# Designing a minibinder for a thioredoxin domain-containing protein

The target was a thioredoxin domain-containing protein from Burkholderiales.

Target sequence, possibly a single domain of the protein: MLSLCAPLAAALEIVPFSAEALAQAQRADAPIALHFHSKSCGTCRLQAKAFEAMRADTGLALTLLVVDFDEDRETSRAFRVMAPGALIVLRGSVERARLLGVVEPERLRAALRSAL

Starting binder: GPAYDEEYLREVRRLARIVRRALRRNRGNLRRVLVDAAREILRRMAYELDPSQIKSAVRYLVEEFAGDEEEEISDEEVEDAYEEAARDA

In silico complex, binder last:
Amino acid sequence: MLSLCAPLAAALEIVPFSAEALAQAQRADAPIALHFHSKSCGTCRLQAKAFEAMRADTGLALTLLVVDFDEDRETSRAFRVMAPGALIVLRGSVERARLLGVVEPERLRAALRSAL
Amino acid sequence: GPAYDEEYLREVRRLARIVRRALRRNRGNLRRVLVDAAREILRRMAYELDPSQIKSAVRYLVEEFAGDEEEEISDEEVEDAYEEAARDA
């Protein structure tokens, strides 16, 4: 069955982190990404702006989970993330990319695509 | 593709070397370790990392390499050390 509308419905979805969302993506072998964000982090704000613009990228079909780096040390330690401004891209349980401090949209987009 | 970024691994190794050196040079003096590491990171990497990232990375790596679960570095300790390092930079 062909779905002519699937690419448009598959825009980048940006939502708060939840362990349930991560677990569900892992069980489904689905693409998912984690953005470790802090309000005091200028790099994080630039990255978030880039991700928001990527909502217009048809074909970037994955969920970006925003981890509150200031309030969720458990998740940052579980993923061995030492600083805000990290992006981790997964397909199911397999890590496909890991960036720290990267703000260039093309590099961020390439990392996200690595799980598709 | 850029699935695994060699630049990320290079950054982590660079930060790790800085922190390990600070630990060796300042044996058992936590504040001196923090200031020393922050100063070197500011000098070499400030164009790549913002202050929040620098403070977090220094804290994380010192806690990781010191290996002492009983010694948690407080927000105040990190902030004070960073401010001192930034004045010198």

All structures and effects on binding described here came from computation, not from experiment.

## Helix 1 and the loop before helix 3

The first mutant, D5->N in binder helix 1, ranked higher than the starting design and became the incumbent. D5 had rested against target L99 and formed a salt bridge with target R107, whereas N5 only grazed target R98. The contacts did not explain the gain, but they suggested that a negative charge was unnecessary here.

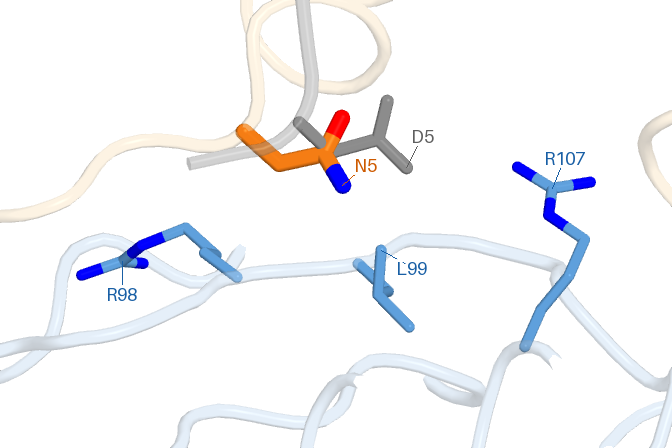
D5->N near target R98, L99 and R107, with the old side chain in gray, the new one in orange and target residues in blue. Here and below, any dashes link polar atoms that lie close in one sampled model; the text counts only contacts that most of the models share.

A3->I in helix 1, together with D50->E in the loop before helix 3, was predicted to impair binding greatly, and both were discarded. Binder D50 had hydrogen-bonded to the backbone of target G42 and T43 and to the T43 side chain. E50 lay against target C41 and G42 and kept the bond to G42, but lost those to T43. Binder I3 brushed target L99, A110 and A111, where A3 had made no lasting contact. Elsewhere, binder Y8 lost its packing with target L99, as did binder L61 with target M82. Glutamate may have been too long for the site, although I3 could have shared the blame.

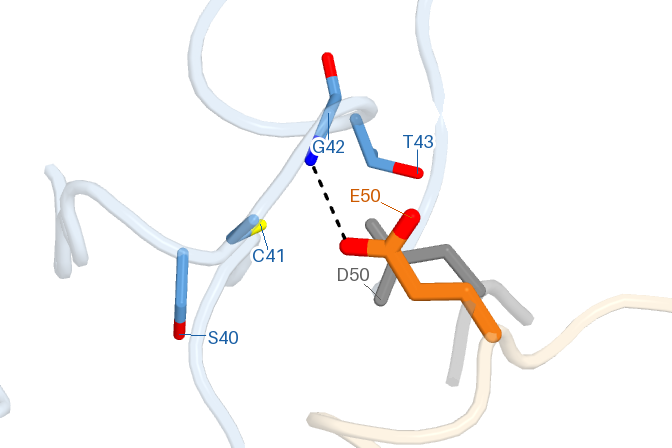
D50->E beside target S40, C41, G42 and T43.

## The face of helix 3

For S56->V in helix 3, the predicted effect was strongly negative, and the incumbent stood. Binder S56 had nestled against target F69 and A83. The mutant could not be placed reliably on the target, so its contacts were unknown. Hydrophobic neighbors might seem to invite valine, but its branched side chain is bulkier than serine and may not have fitted.

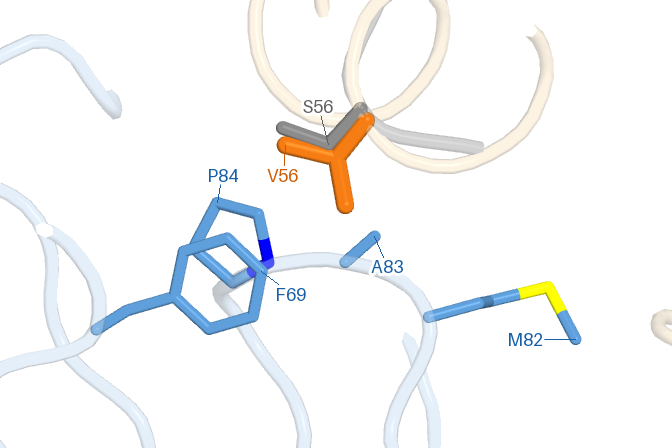
S56->V overlaid on the incumbent's pose, with target F69, M82, A83 and P84.

A mutant combining E7->A in helix 1 with L61->R in helix 3 ranked far lower and was dropped. Binder E7 had formed a salt bridge with target R107, and binder L61 had leaned on target M82. No dependable model of the new complex emerged. Removing a charge pair and putting a charge beside methionine were both plausible costs, which this pairing could not separate.

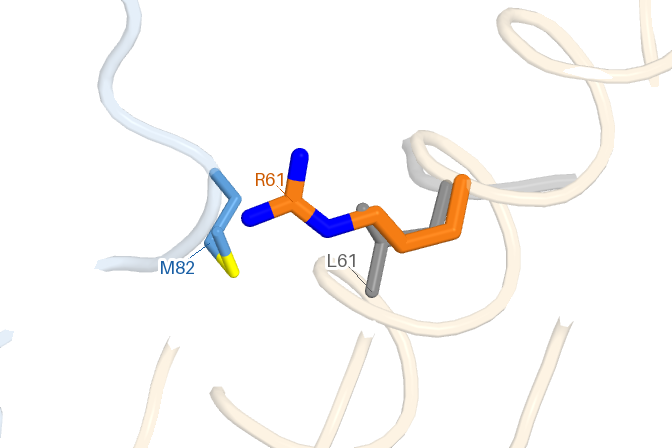
L61->R overlaid on the incumbent's pose, with target M82.

## The loops and their neighboring helices

The loop mutations Y47->D and S74->T were predicted to improve binding, and both joined N5 in the incumbent. Neither binder position held a steady contact with the target before or after. The interface therefore offered no explanation, and neither mutation could be credited alone.

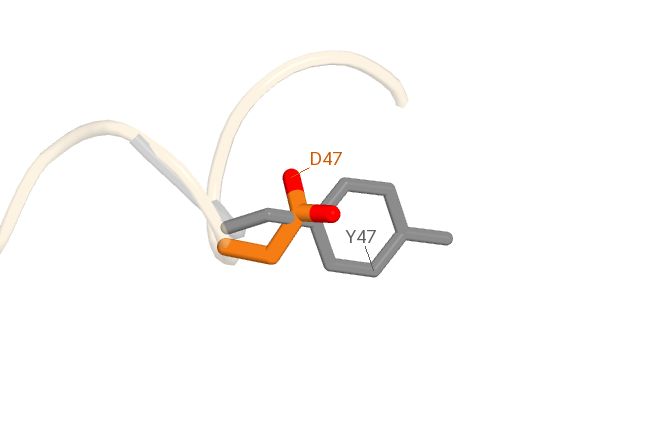
Y47->D, with no target residue near enough to be drawn.

Pairing D50->L in the loop with Y60->F in helix 3 had a large negative predicted effect, so neither was kept. In the incumbent, binder D50 touched target C41 and hydrogen-bonded to G42 and T43, while binder Y60 lay against target M82. The mutant's placement was uncertain. A leucine side chain cannot accept hydrogen bonds, which made the loss of aspartate a likely cause, though the missing tyrosine hydroxyl might also have mattered.

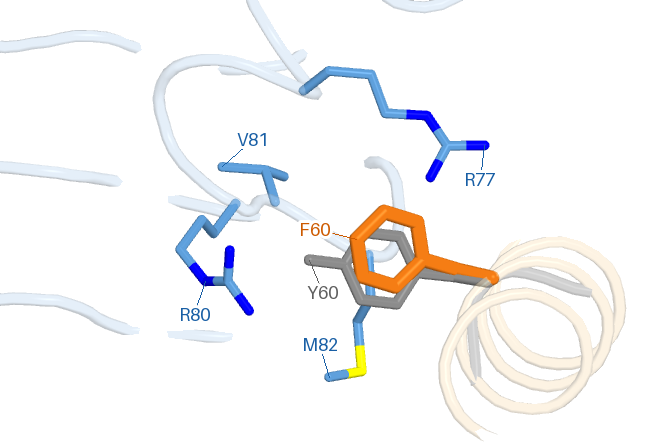
Y60->F overlaid on the incumbent's pose, with target R77, R80, V81 and M82.

With L49->Y in the loop and S56->L in helix 3, the design ranked far below the incumbent and was set aside. Binder L49 had contacted target L100, and binder S56 had sat against target F69 and A83. The prediction gave no trustworthy position for their replacements. Crowding at position 56 would agree with the valine result, but the larger ring at position 49 was another candidate.

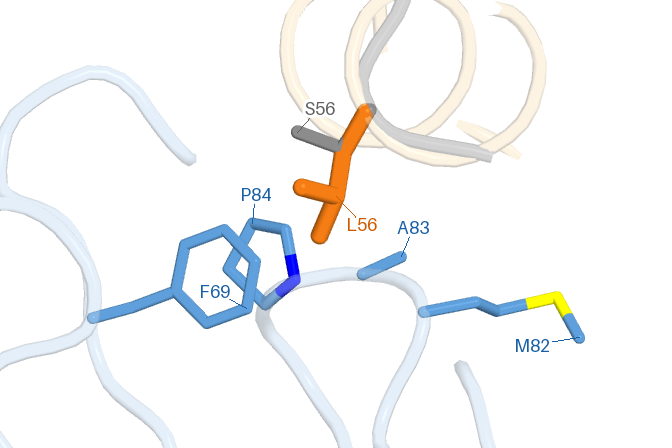
S56->L overlaid on the incumbent's pose, with target F69, M82, A83 and P84.

On its own, L61->P in helix 3 was predicted to impair binding severely, and leucine stayed. Binder L61 had helped cover target M82, while the mutant had no reliable bound arrangement. Proline lacks the backbone NH that helical hydrogen bonding needs, so it may have distorted helix 3 as well as removing a hydrophobic contact.

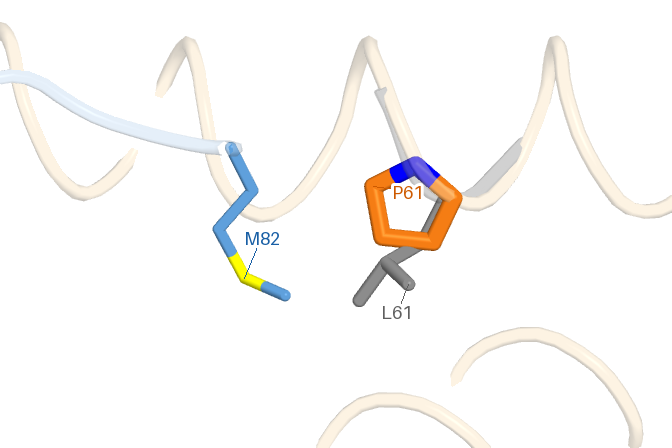
L61->P overlaid on the incumbent's pose, with target M82.

The mutant carrying P2->G near the N terminus and S56->G in helix 3 ranked much lower and was not retained. Binder G2 brushed target R96, where P2 had had no steady partner. G56 only skimmed target F69 and M82, replacing serine's firmer contact with F69 and A83.

Other contacts shifted too. Binder N5 settled against target R98, binder R59 against target R73, and binder S52 hydrogen-bonded to target S40. Meanwhile, binder D50 and L61 lost their packing with target C41 and M82, respectively. Glycine may have left a gap and loosened the helix. Alongside valine and leucine, this suggested that position 56 needed a small side chain, although G2's contribution was unresolved.

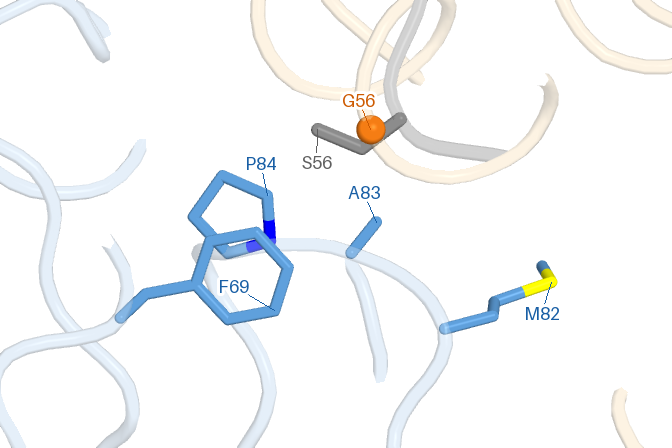
S56->G beside target F69, M82, A83 and P84.

When D50->E in the loop was combined with Y60->F in helix 3, the predicted effect was strongly negative, leaving the incumbent in place. At stake were binder D50's contacts with target C41, G42 and T43, and binder Y60's with target M82. The new complex was too uncertain to interpret. Every replacement of D50 had accompanied a large drop, consistent with a need for aspartate's length and charge. However, neither D50 nor Y60 had been changed alone.

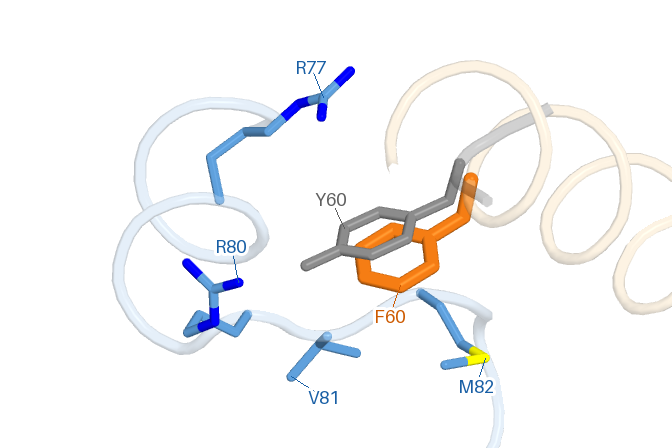
Y60->F from this pairing, overlaid on the incumbent's pose with target R77, R80, V81 and M82.

G1->R at the N terminus and L49->A in the loop were together predicted to impair binding greatly, and were discarded. Binder G1 had lightly touched target R96, and binder L49 had rested on target L100. The mutant could not be positioned with confidence. Arginine might have been repelled by R96, or alanine might have been too short to reach L100. A preference for leucine's shape would also fit the earlier tyrosine mutant.

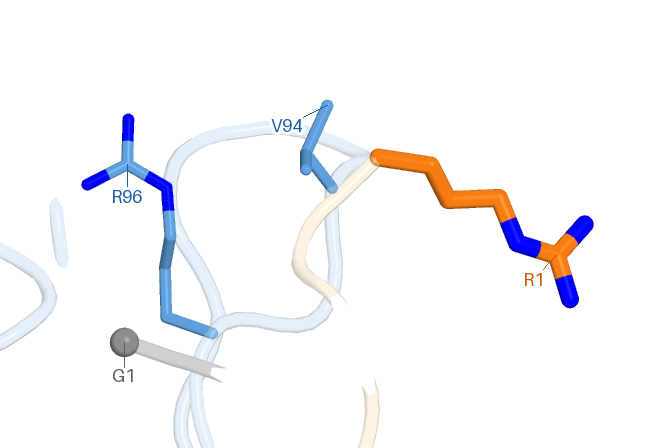
G1->R overlaid on the incumbent's pose, with target V94 and R96.

## Along helices 1 and 2

L9->R in helix 1 and A38->Q in helix 2 had a positive predicted effect, and the pair was carried forward. Neither binder position engaged the target steadily in either design. More polar side chains may have suited the binder's own surface, but the contacts supplied no reason for the gain.

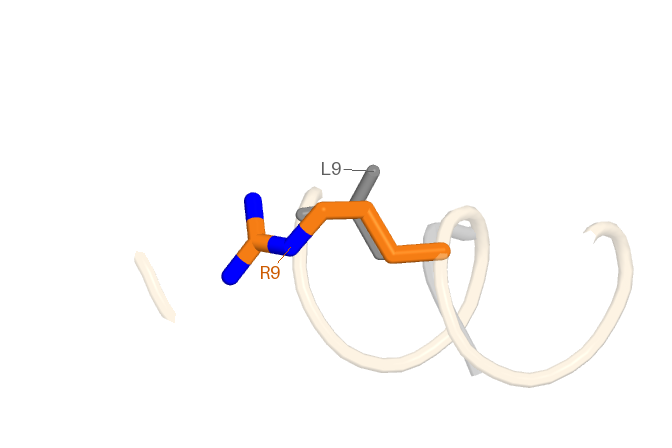
L9->R, with no target residue close enough to show.

The mutant with Y8->F in helix 1 and E72->D in a loop ranked lower and was dropped. Binder F8 lay against target R98, L99 and L100, just as Y8 had. The shorter D72 lost E72's salt bridge to target R73, although binder D75 formed one in its place. That exchange may have been unequal, or the tyrosine hydroxyl may have mattered in a way the contacts did not show.

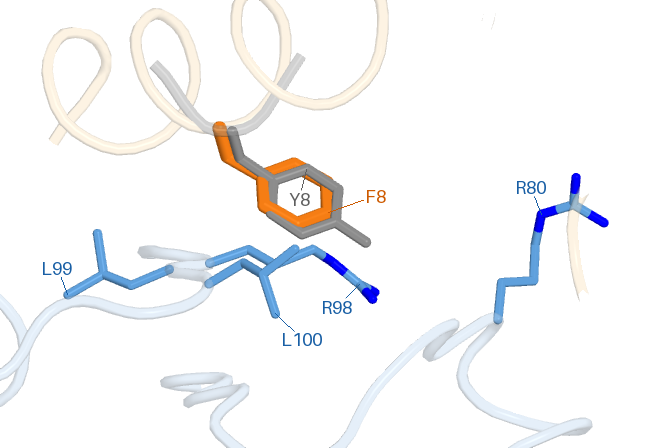
Y8->F beside target R80, R98, L99 and L100.

Together, E11->Q in helix 1 and R39->E in helix 2 were predicted to improve binding, giving a new incumbent. Binder E11 had only grazed target L100, whereas Q11 hydrogen-bonded to its backbone. Binder position 39 had no steady target contact either way. Unlike a charged carboxylate, glutamine's amide can donate as well as accept hydrogen bonds, which may have suited this target strand. That was a plausible explanation, but an indirect effect of E39 could not be excluded.

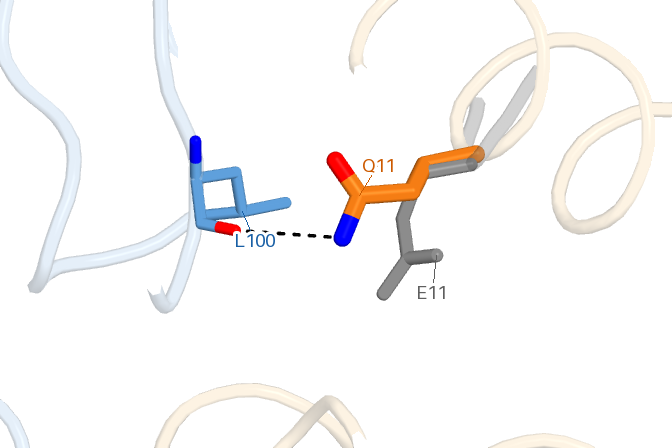
E11->Q beside target L100.

## Where the helices meet the target's backbone

Introducing S52->D and A57->D into helix 3 produced a mutant that ranked far lower and was not kept. Binder S52 had touched target C41. Binder A57 had sat against target M82, with a hydrogen bond joining their backbones. The mutant yielded no credible bound structure. Such a close approach probably left little room or water for a carboxylate, though either aspartate could have been responsible.

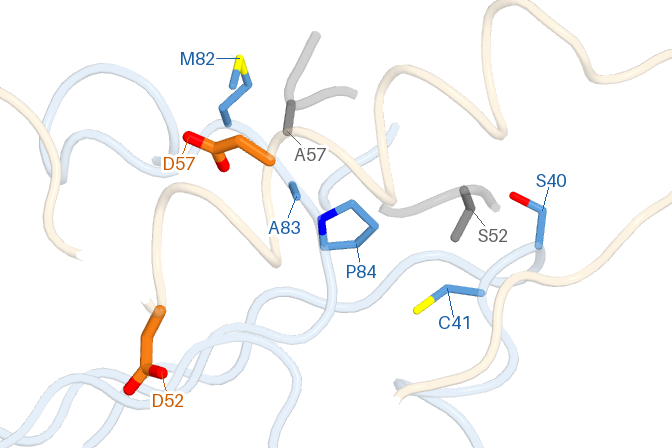
A57->D and S52->D overlaid on the incumbent's pose, with target S40, C41, M82, A83 and P84.

The predicted effect of Q11->W in helix 1 was large and negative, so glutamine remained. Binder W11 lay against target L100 and G101 but lacked Q11's hydrogen bond to the L100 backbone. Binder Y8 gained a hydrogen bond to the backbone of target R80, while binder L49 and Q53 lost their packing with target L100 and T43, respectively. The bulky ring apparently disturbed more than it added. Both glutamate and tryptophan lacked glutamine's backbone bond, supporting the inference that it mattered.

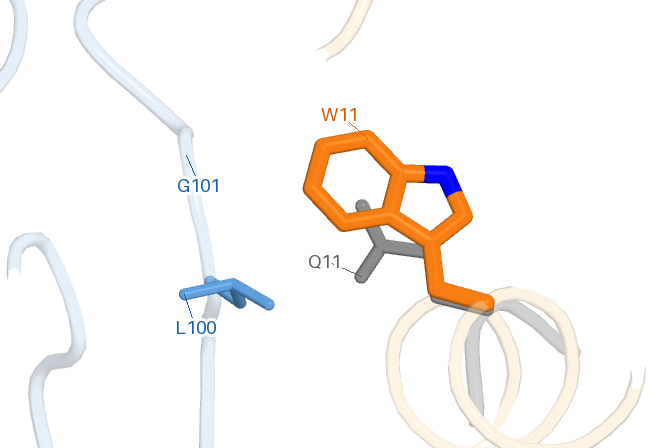
Q11->W beside target L100 and G101.

## The interface as a whole

The best design carried D5->N, L9->R, E11->Q, A38->Q, R39->E, Y47->D and S74->T. It ranked far higher than the start, and its interface was predicted with confidence.

Final binder: GPAYNEEYRRQVRRLARIVRRALRRNRGNLRRVLVDAQEEILRRMADELDPSQIKSAVRYLVEEFAGDEEEEITDEEVEDAYEEAARDA

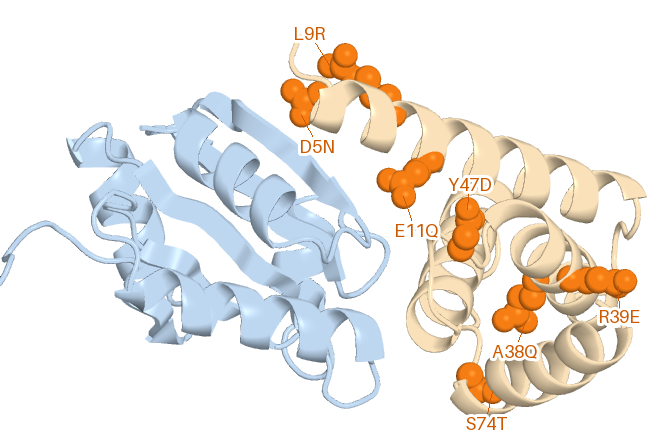
The final complex, with the target in pale blue, the binder in pale orange and side chains that differ from the start as orange spheres.

The predictions favored hydrophobic cover for target M82, supplied by binder V12, A57, Y60 and L61, with A57 also bonding backbone to backbone. Along the target strand, they favored aromatic binder residues, with Y4 against target A97, L99, A110 and A111, and Y8 against R98, L99 and L100. Binder L49 added an aliphatic contact with L100. Neutral amides were preferred to acids at binder N5 and Q11, which in the final model bonded to the backbones of target R98 and L100, respectively.

The favored designs also kept a short acid at binder D50 for target G42 and T43, and an amide at binder Q53 for the backbone of target P84. Small side chains at binder S52 and S56 met target C41 and the F69 and A83 patch, respectively. Binder E7, E63 and E64 paired in turn with target R107, R73 and R80. Of these interface positions, binder Y4, V12, Q53, E63 and E64 were never varied, so their roles rested on modelled contacts alone.

The clearest things to avoid, each predicted to impair binding by itself, were branched valine at binder position 56, proline at 61 and bulky tryptophan at 11. Paired mutations argued less directly against replacing binder L49 or D50, stripping the hydroxyl from Y8 or Y60, placing glycine or leucine at 56, or adding charge at 52, 57 or 61.